# Designing a minibinder against UPF0122 protein MCORR_v1c00630

The target is the UPF0122 protein MCORR_v1c00630 from Entomoplasmataceae, or possibly one domain of it. The binding site is mostly helical, combining exposed nonpolar side chains near the N-terminus with an acidic stretch where a helix runs into a loop.

Target sequence: MMKNRVEKNIEISKLFDCYKNLLTDKQVEYFELYFAEDLSFQEIADEKSISKTAVHDAINKIINILKDLESKLKLSEKKEKINLLLNQYESDNSKINEILQKIKEIN

Starting binder, 80 residues: SMMLEYFEYLDVTRDPELARDAAAIIAYKFKNKLRSKGYSPEDAERRGSDFFDRILGLAQAGDRERLARTLADAARRVLN

Folding the sequences together gives this model.
């Protein structure tokens, strides 16, 4: 089934959260201008004094790096599986739930 | 703007995991906007985490009226 624009961007953002420490500072900046601050390609191009095409290529390169890392490392997939498992152990015991929350925070 | 698309998605989705994902993105954008307005990293993170918990909780409870007001208030105070 085809995913809408919001769902596609959620997926890309999950990859970024997993792998942002493997990106250069400049790549993180471009990603955040586009995906966090919602600047258009033209607005980023104006700010950086480069062409709109160069911005498009930079953003797509970042997305491809994130997808390649996920294809090899599966960190986002593993994180989702762990979160689903932790959700299955929710309990009336407040101490158990505190531990589960701490594990989710590490994950 | 993409932010309004995320607000609409959070409001209409019935899937708890998709609601969590959308709320996380909204809170991330909120934190970044606070930083651009001069908030410290620590203050922006605290406020963003509180905002995440609040909008996710309202979405999961099905309290669409309060969710819409909370998002609208955030848009007026922070995102503009």
């Amino acid at each position: 089934m085809m995913k809408n624009r919001v769902e596609k961007n959620i997926e890309i953002s999950k990859l970024f959260d997993c792998y942002k420490n493997l990106l250069t500072d400049k790549q993180v900046e471009y990603f955040e201008l586009y995906f966090a601050e919602d600047l258009s390609f033209q607005e980023i191009a104006d700010e950086k004094s480069i062409s709109k095409t160069a911005v498009h290529d930079a953003i797509n390169k970042i997305i491809n790096i994130l997808k390649d890392l996920e294809s090899k490392l599966k960190l986002s997939e593993k994180k989702e599986k762990i979160n689903l498992l932790l959700n299955q152990y929710e309990s009336d015991n407040s101490k158990i739930n505190e531990i589960l929350q701490k594990i989710k925070e590490i994950n | 703007s993409m932010m309004l698309e995320y607000f609409e998605y959070l409001d209409v989705t019935r899937d708890p995991e998709l609601a969590r994902d959308a709320a996380a993105i909204i809170a991330y954008k909120f934190k970044n906007k606070l930083r651009s307005k001069g908030y410290s990293p620590e203050d922006a993170e605290r406020r963003g985490s509180d905002f995440f918990d609040r909008i996710l909780g309202l979405a999961q409870a099905g309290d669409r009226e309060r969710l819409a007001r909370t998002l609208a208030d955030a848009a007026r105070r922070v995102l503009n």

At the start, binder helix 1 lays M2, E5, Y6 and Y9 along target R5, V6, E7 and I10. In binder helix 2, E17 reaches target N87, D21 meets target I10 and K14, and Y28, K29 and N32 gather around target A36.

All structures and changes in binding described here come from computational modelling of the interface, not from measurement. Each trial makes one replacement in the parent, the best design so far.

## Trial 1: K29->I

With K29->I in helix 2, the binder is predicted to bind far more weakly. In the parent, K29 forms a salt bridge with target D38, donates a hydrogen bond to the backbone of target F35 and rests against target A36. Isoleucine cannot make the polar contacts, which may be why this variant has no reliable placement on the target.

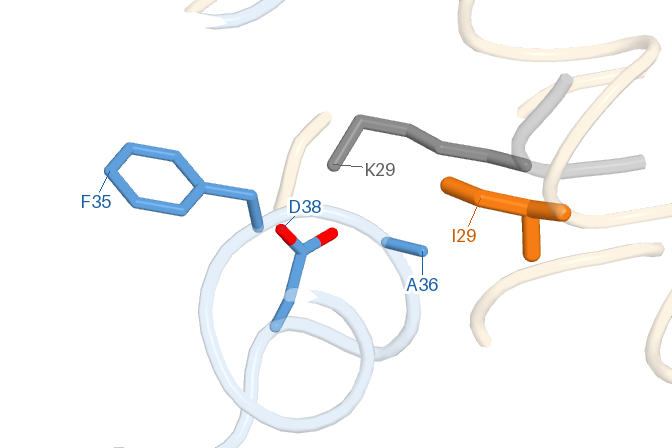
K29->I laid onto the parent's pose near target F35, A36 and D38, with the old side chain gray, the new one orange and target residues blue. Each close-up shows one of several predicted models, with close polar atoms joined by dashes; the discussion ignores those that don't recur across predictions.

## Trial 2: D21->L

The helix 2 replacement D21->L is predicted to be very damaging. Binder D21 lies against target I10 and K14 and pairs with the lysine's charge, although the acidic target E80 is also close. Leucine removes the charge and adds nonpolar bulk. The variant yields no dependable pose, so this trial cannot separate the two effects.

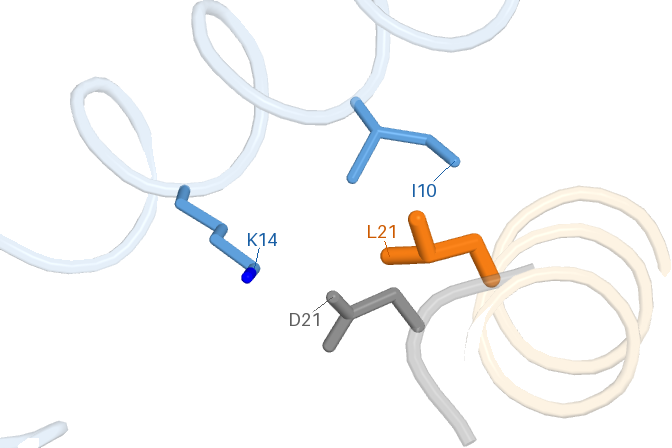
D21->L overlaid on the parent's pose, with target I10 and K14.

## Trial 3: Y28->T

Y28->T, also in helix 2, is predicted to be advantageous, and the variant becomes the parent. The tyrosine hydrogen-bonds to target E32 and leans on target A36, whereas the threonine holds no lasting contact in this model. Nearby, binder N32 gains a hydrogen bond to the backbone of target A36 and contact with target E37, while binder K29 comes off A36. The smaller side chain may let the helix settle more favorably.

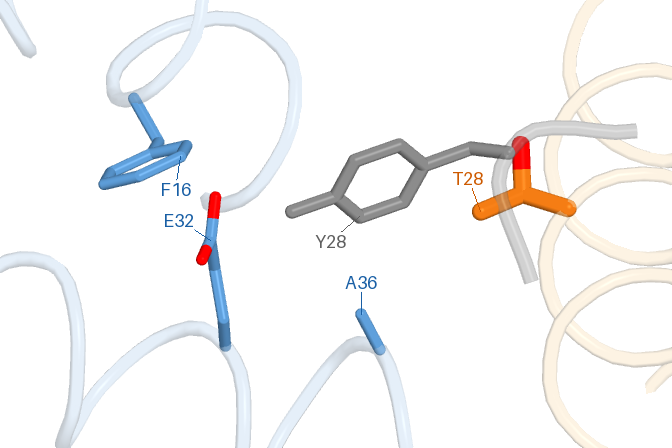
Y28->T beside target F16, E32 and A36.

## Trial 4: L18->N

The L18->N variant is predicted to bind much more weakly. Binder L18, in helix 2, only grazes target E7, yet with asparagine there the binder cannot be placed with confidence. Direct contacts do not explain this. Asparagine is polar and a poor helix former, so it may disturb the binder's own fold.

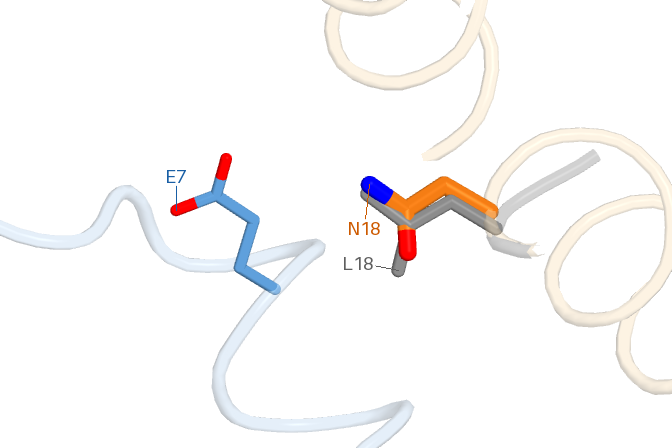
L18->N next to target E7.

## Trial 5: S36->R

With S36->R, farther along helix 2, the binder is predicted to bind far more tightly, and the replacement is carried forward. Serine makes no consistent contact with the target. Arginine reaches out to form salt bridges with target E37 and E47 and lies against target L39, while binder K33 gains a salt bridge with target D38. A long, positive side chain appears well matched to acidic groups beyond serine's reach.

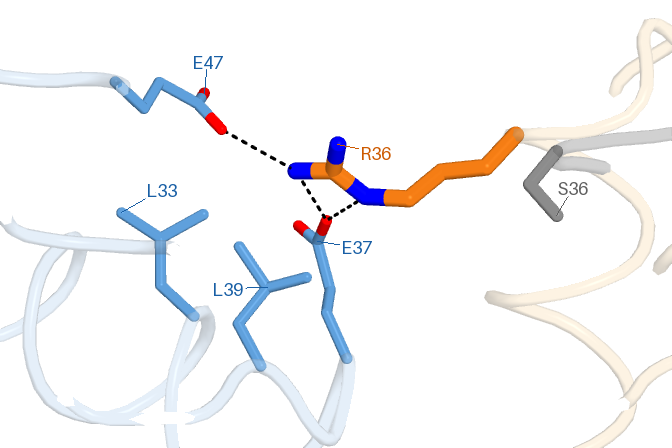
S36->R among target L33, E37, L39 and E47.

## Trial 6: N32->Y

N32->Y in helix 2 is predicted to be strongly damaging. The tyrosine touches target A36 and E37 but lacks the asparagine's hydrogen bond to the A36 backbone. Binder K33 also loses its packing against target D38, although binder Y6 and Y9 gain contact with target I10. The ring probably crowds a spot suited to a short hydrogen-bond donor.

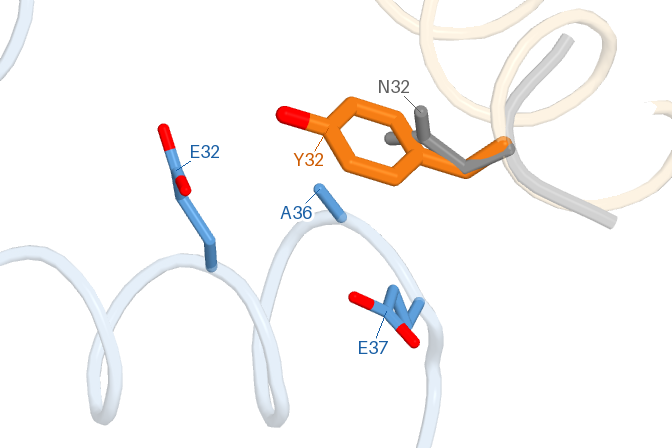
N32->Y with target E32, A36 and E37.

## Trial 7: I25->L

The I25->L variant is predicted to bind far more weakly. Both side chains sit against target I10 from the middle of helix 2, so the local contact does not explain the result. Elsewhere, binder S1 and M2 lose their hydrogen bonds to target D38, and binder N32 leaves target E37. Binder E17 gains contact with target L84, while binder D21 nears the like charge of target E80. The different branching may shift how the binder sits.

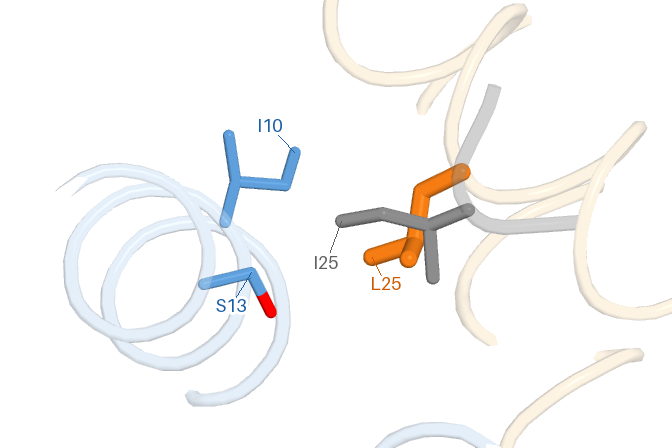
I25->L facing target I10 and S13.

## Trial 8: K33->A

The helix 2 replacement K33->A is predicted to be highly damaging. Lysine lies against target D38 and forms a salt bridge with it, while alanine keeps no stable contact. The hydrogen bonds from binder S1 and M2 to D38 also disappear, as does the contact of binder R36 with target L39. New packing of binder Y6 and Y9 against target I10 does not compensate, suggesting that K33 helps hold the binder against the acidic loop.

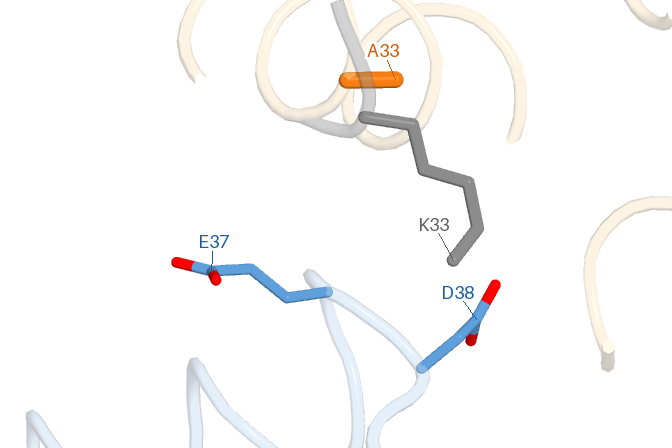
K33->A near target E37 and D38.

## Trial 9: K29->I

In a parent that now carries T28 and R36, K29->I is predicted to be advantageous, and it is kept. Isoleucine gives up the lysine's polar bonds to target F35 and D38 and nestles against target A36 and D38. Binder M2 gains contact with target V6, and binder K33 trades its salt bridge with D38 for a hydrogen bond to the backbone of target E37.

The same replacement has the opposite outcome in trial 1. Plausibly R36 now anchors this region and frees position 29 for nonpolar packing, but the parents also differ at position 28, so neither change can take the credit alone.

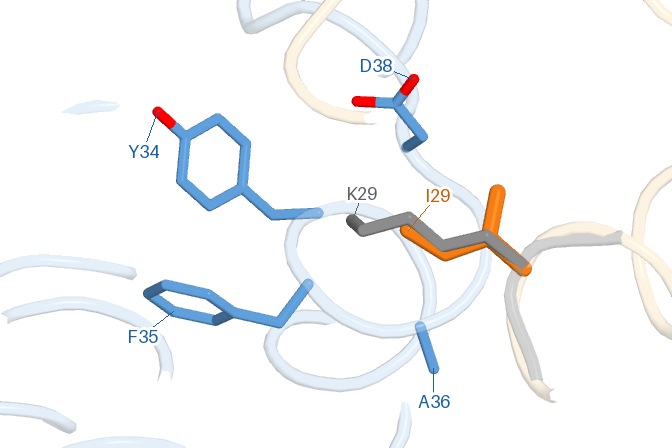
K29->I with target Y34, F35, A36 and D38.

## Trial 10: T28->D

With T28->D, the binder is predicted to bind much more weakly. In the current parent, T28 rests on target A36. The aspartate is modelled on a different surface, hydrogen-bonding to target Y89 and S91 and touching target I96, while binder M2 loses target R5 and V6. A negative charge near the acidic stretch probably disfavors the original arrangement, so the new contacts are best read as a sign of displacement.

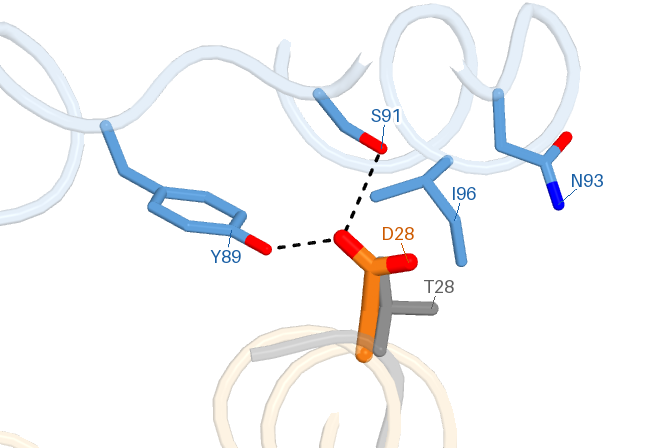
T28->D with the parent laid onto the new pose, showing target Y89, S91, N93 and I96.

## Trial 11: M3->F

M3->F, at the start of helix 1, is predicted to be tolerated, with binding about the same, and the parent keeps M3. Both residues hydrogen-bond to target D38 through their own backbone. That contact needs no particular side chain, which may be why one large nonpolar residue can stand in for another.

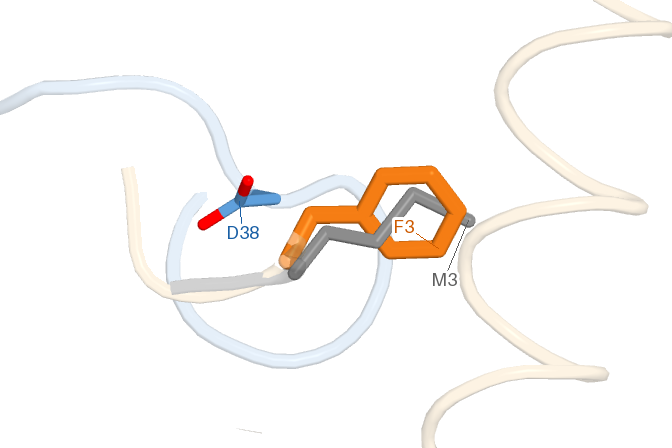
M3->F beside target D38.

## Trial 12: E5->L

The E5->L variant is predicted to bind about as tightly as the parent and is not carried forward. Binder E5, in helix 1, forms a salt bridge with target R5, whereas leucine only brushes target R5 and V6. The ion pair seems to add little, as is common when water competes for both charges.

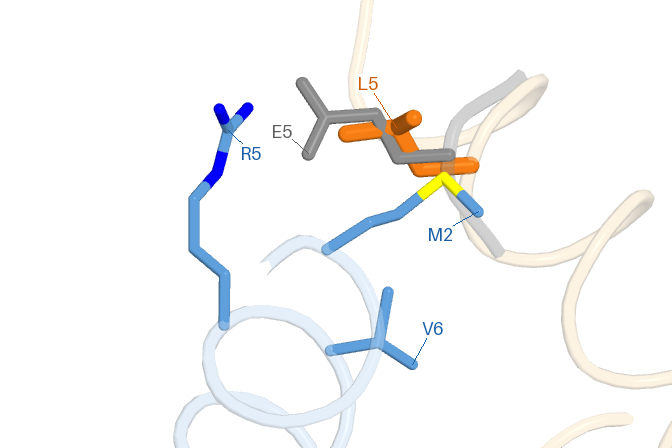
E5->L near the target's M2, R5 and V6.

## Trial 13: M3->E

M3->E is predicted to be severely damaging. The backbone of binder M3 bonds to target D38 in the parent, but the glutamate variant finds no convincing position on the target. Since phenylalanine is accepted here, repulsion from D38 is a likelier cause than the loss of methionine itself.

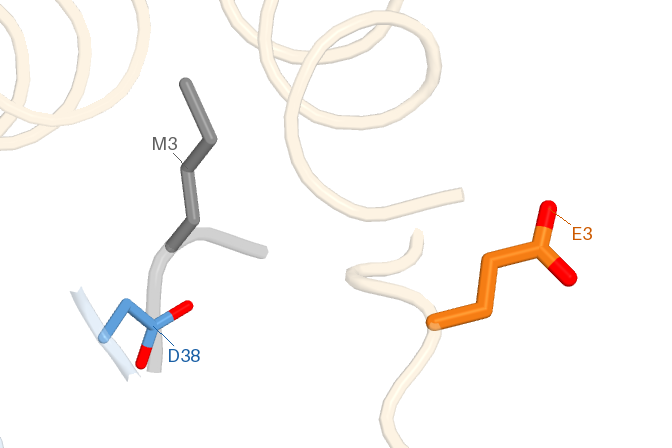
M3->E superimposed on the parent's pose, next to target D38.

## Trial 14: N32->D

With N32->D, the binder is predicted to bind far more weakly. Asparagine hydrogen-bonds to the backbone of target A36 and touches target E37, while aspartate gives no trustworthy model of the complex. The two are nearly the same size, which points to chemistry: aspartate cannot donate a hydrogen bond, and it would put a negative charge beside E37.

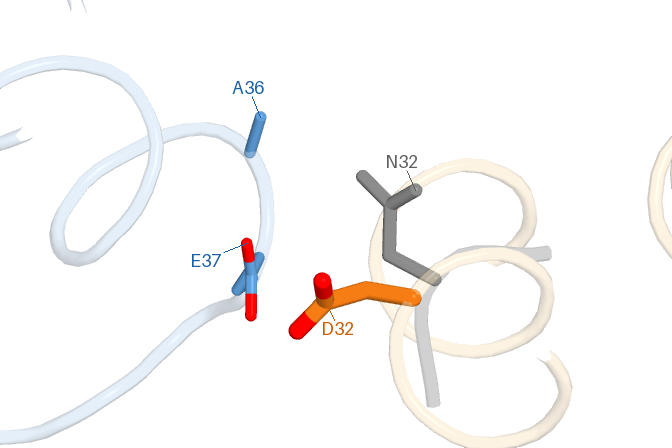
N32->D laid onto the parent's pose, with target A36 and E37.

## Trial 15: I29->T

The I29->T variant is predicted to bind more weakly. Threonine makes a hydrogen bond to the backbone of target A36, but the isoleucine's packing against target A36 and D38 is gone, and binder T28 also loses touch with A36. In this parent, nonpolar contact seems to be worth more than the added hydrogen bond.

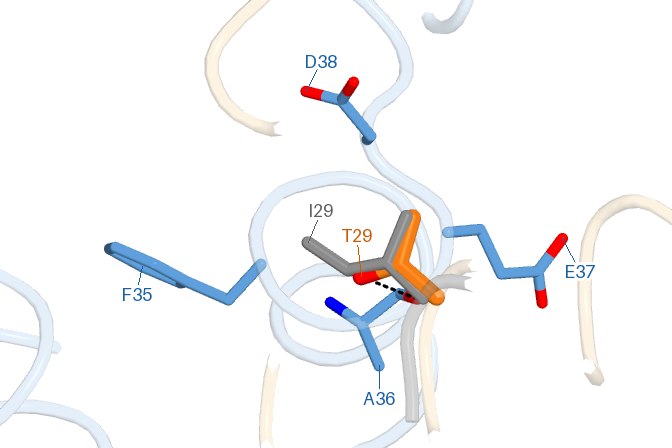
I29->T alongside target F35, A36, E37 and D38.

## Trial 16: I29->E

I29->E is predicted to be very damaging. Isoleucine fits against target A36 and D38, whereas glutamate leaves the binder's position uncertain. It would both remove nonpolar surface and bring a carboxylate up to D38, which may explain why it fares worse than threonine.

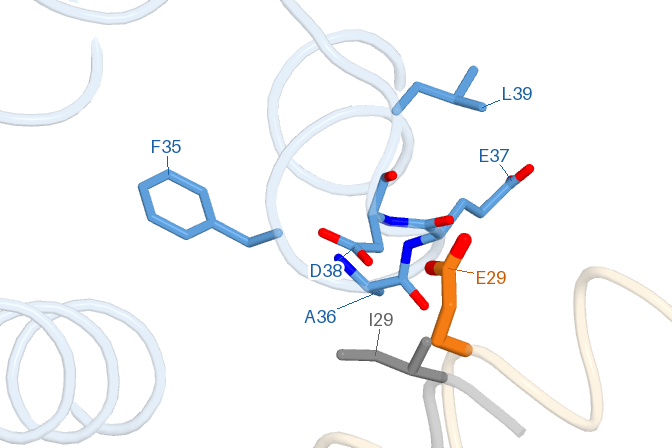
I29->E overlaid on the parent's pose, with target F35, A36, E37, D38 and L39.

## Trial 17: N32->F

A binder carrying N32->F is predicted to bind much more weakly. Phenylalanine cannot reproduce the asparagine's hydrogen bond to the backbone of target A36, and no well-defined complex emerges. Together with tyrosine and aspartate, it suggests that this position needs both a compact shape and a hydrogen-bond donor.

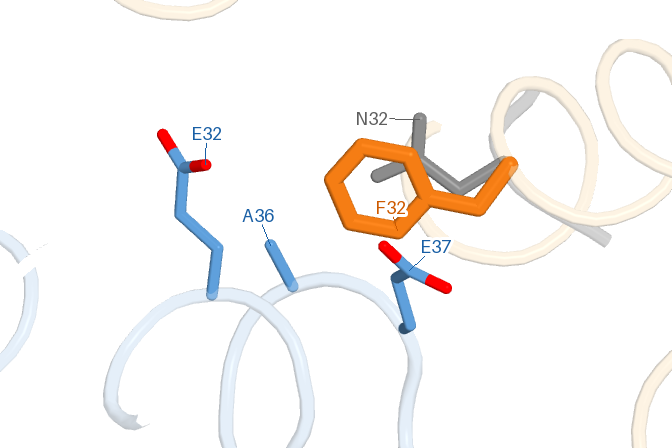
N32->F placed on the parent's pose, near target E32, A36 and E37.

## Trial 18: D21->G

D21->G is predicted to be tolerated, with no clear change in binding, so the parent stays as it is. Glycine loses the salt bridge with target K14 and scarcely reaches target I10. Binder Y6 gains packing and a hydrogen bond with target N9, binder L18 settles on target E7, and binder E17 loses its hydrogen bond to target N87.

The salt bridge thus seems dispensable here, perhaps offset by the new contacts. Leucine's result in trial 2 may owe more to bulk than to lost charge, though that trial has a different parent.

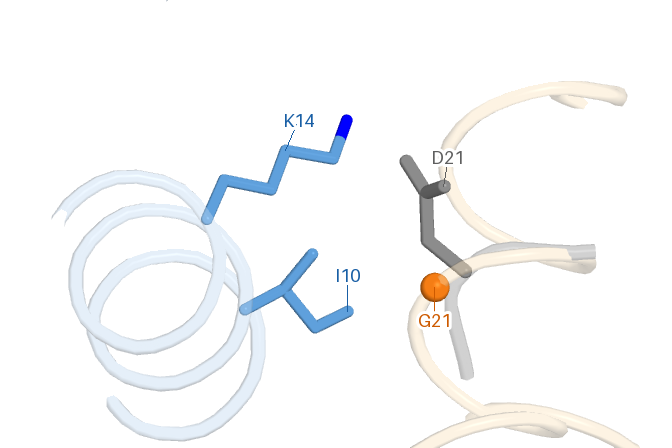
D21->G facing target I10 and K14.

## The best design

The best design carries Y28->T/K29->I/S36->R, all in helix 2. It is predicted to bind far more tightly than the start, and its interface is modelled with confidence.

Final sequence: SMMLEYFEYLDVTRDPELARDAAAIIATIFKNKLRRKGYSPEDAERRGSDFFDRILGLAQAGDRERLARTLADAARRVLN

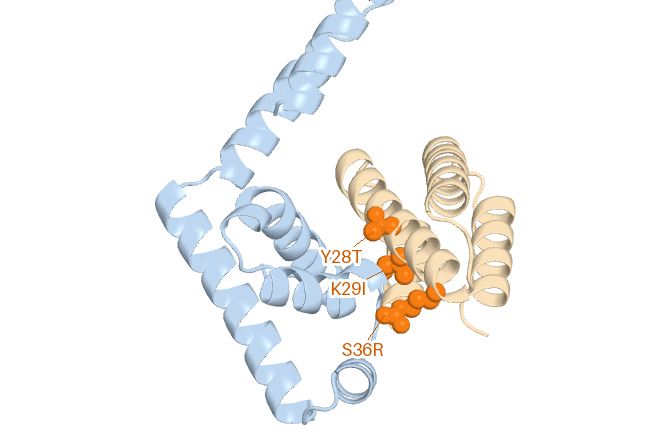
The whole final complex, with the target pale blue, the binder pale orange and the side chains of Y28->T/K29->I/S36->R as orange spheres.

## What this target wants from a binder

The predictions favor a binder whose helix 2 complements the target's stretch from A36 to L39. Long, positive side chains suit binder positions 33 and 36, with R36 pairing with target E37 and E47. Position 32 favors asparagine, a compact donor to the backbone of target A36. Threonine is preferred to tyrosine or aspartate at 28. Position 29 depends on its neighbors: lysine does better in the starting design, and isoleucine once T28 and R36 are present.

Elsewhere on the binder, the predictions favor keeping I25 against target I10 and keeping L18, despite its slight contact. Helix 1 covers target R5, V6 and E7 with M2, Y6 and Y9, which no trial varies. There is some latitude for phenylalanine at binder position 3, leucine at 5 or glycine at 21.

The main thing the predictions disfavor is negative charge facing the acidic stretch, at binder positions 3, 28, 29 and 32. They also argue against aromatic rings at 32, alanine at 33, threonine at 29, and leucine at 21 or 25.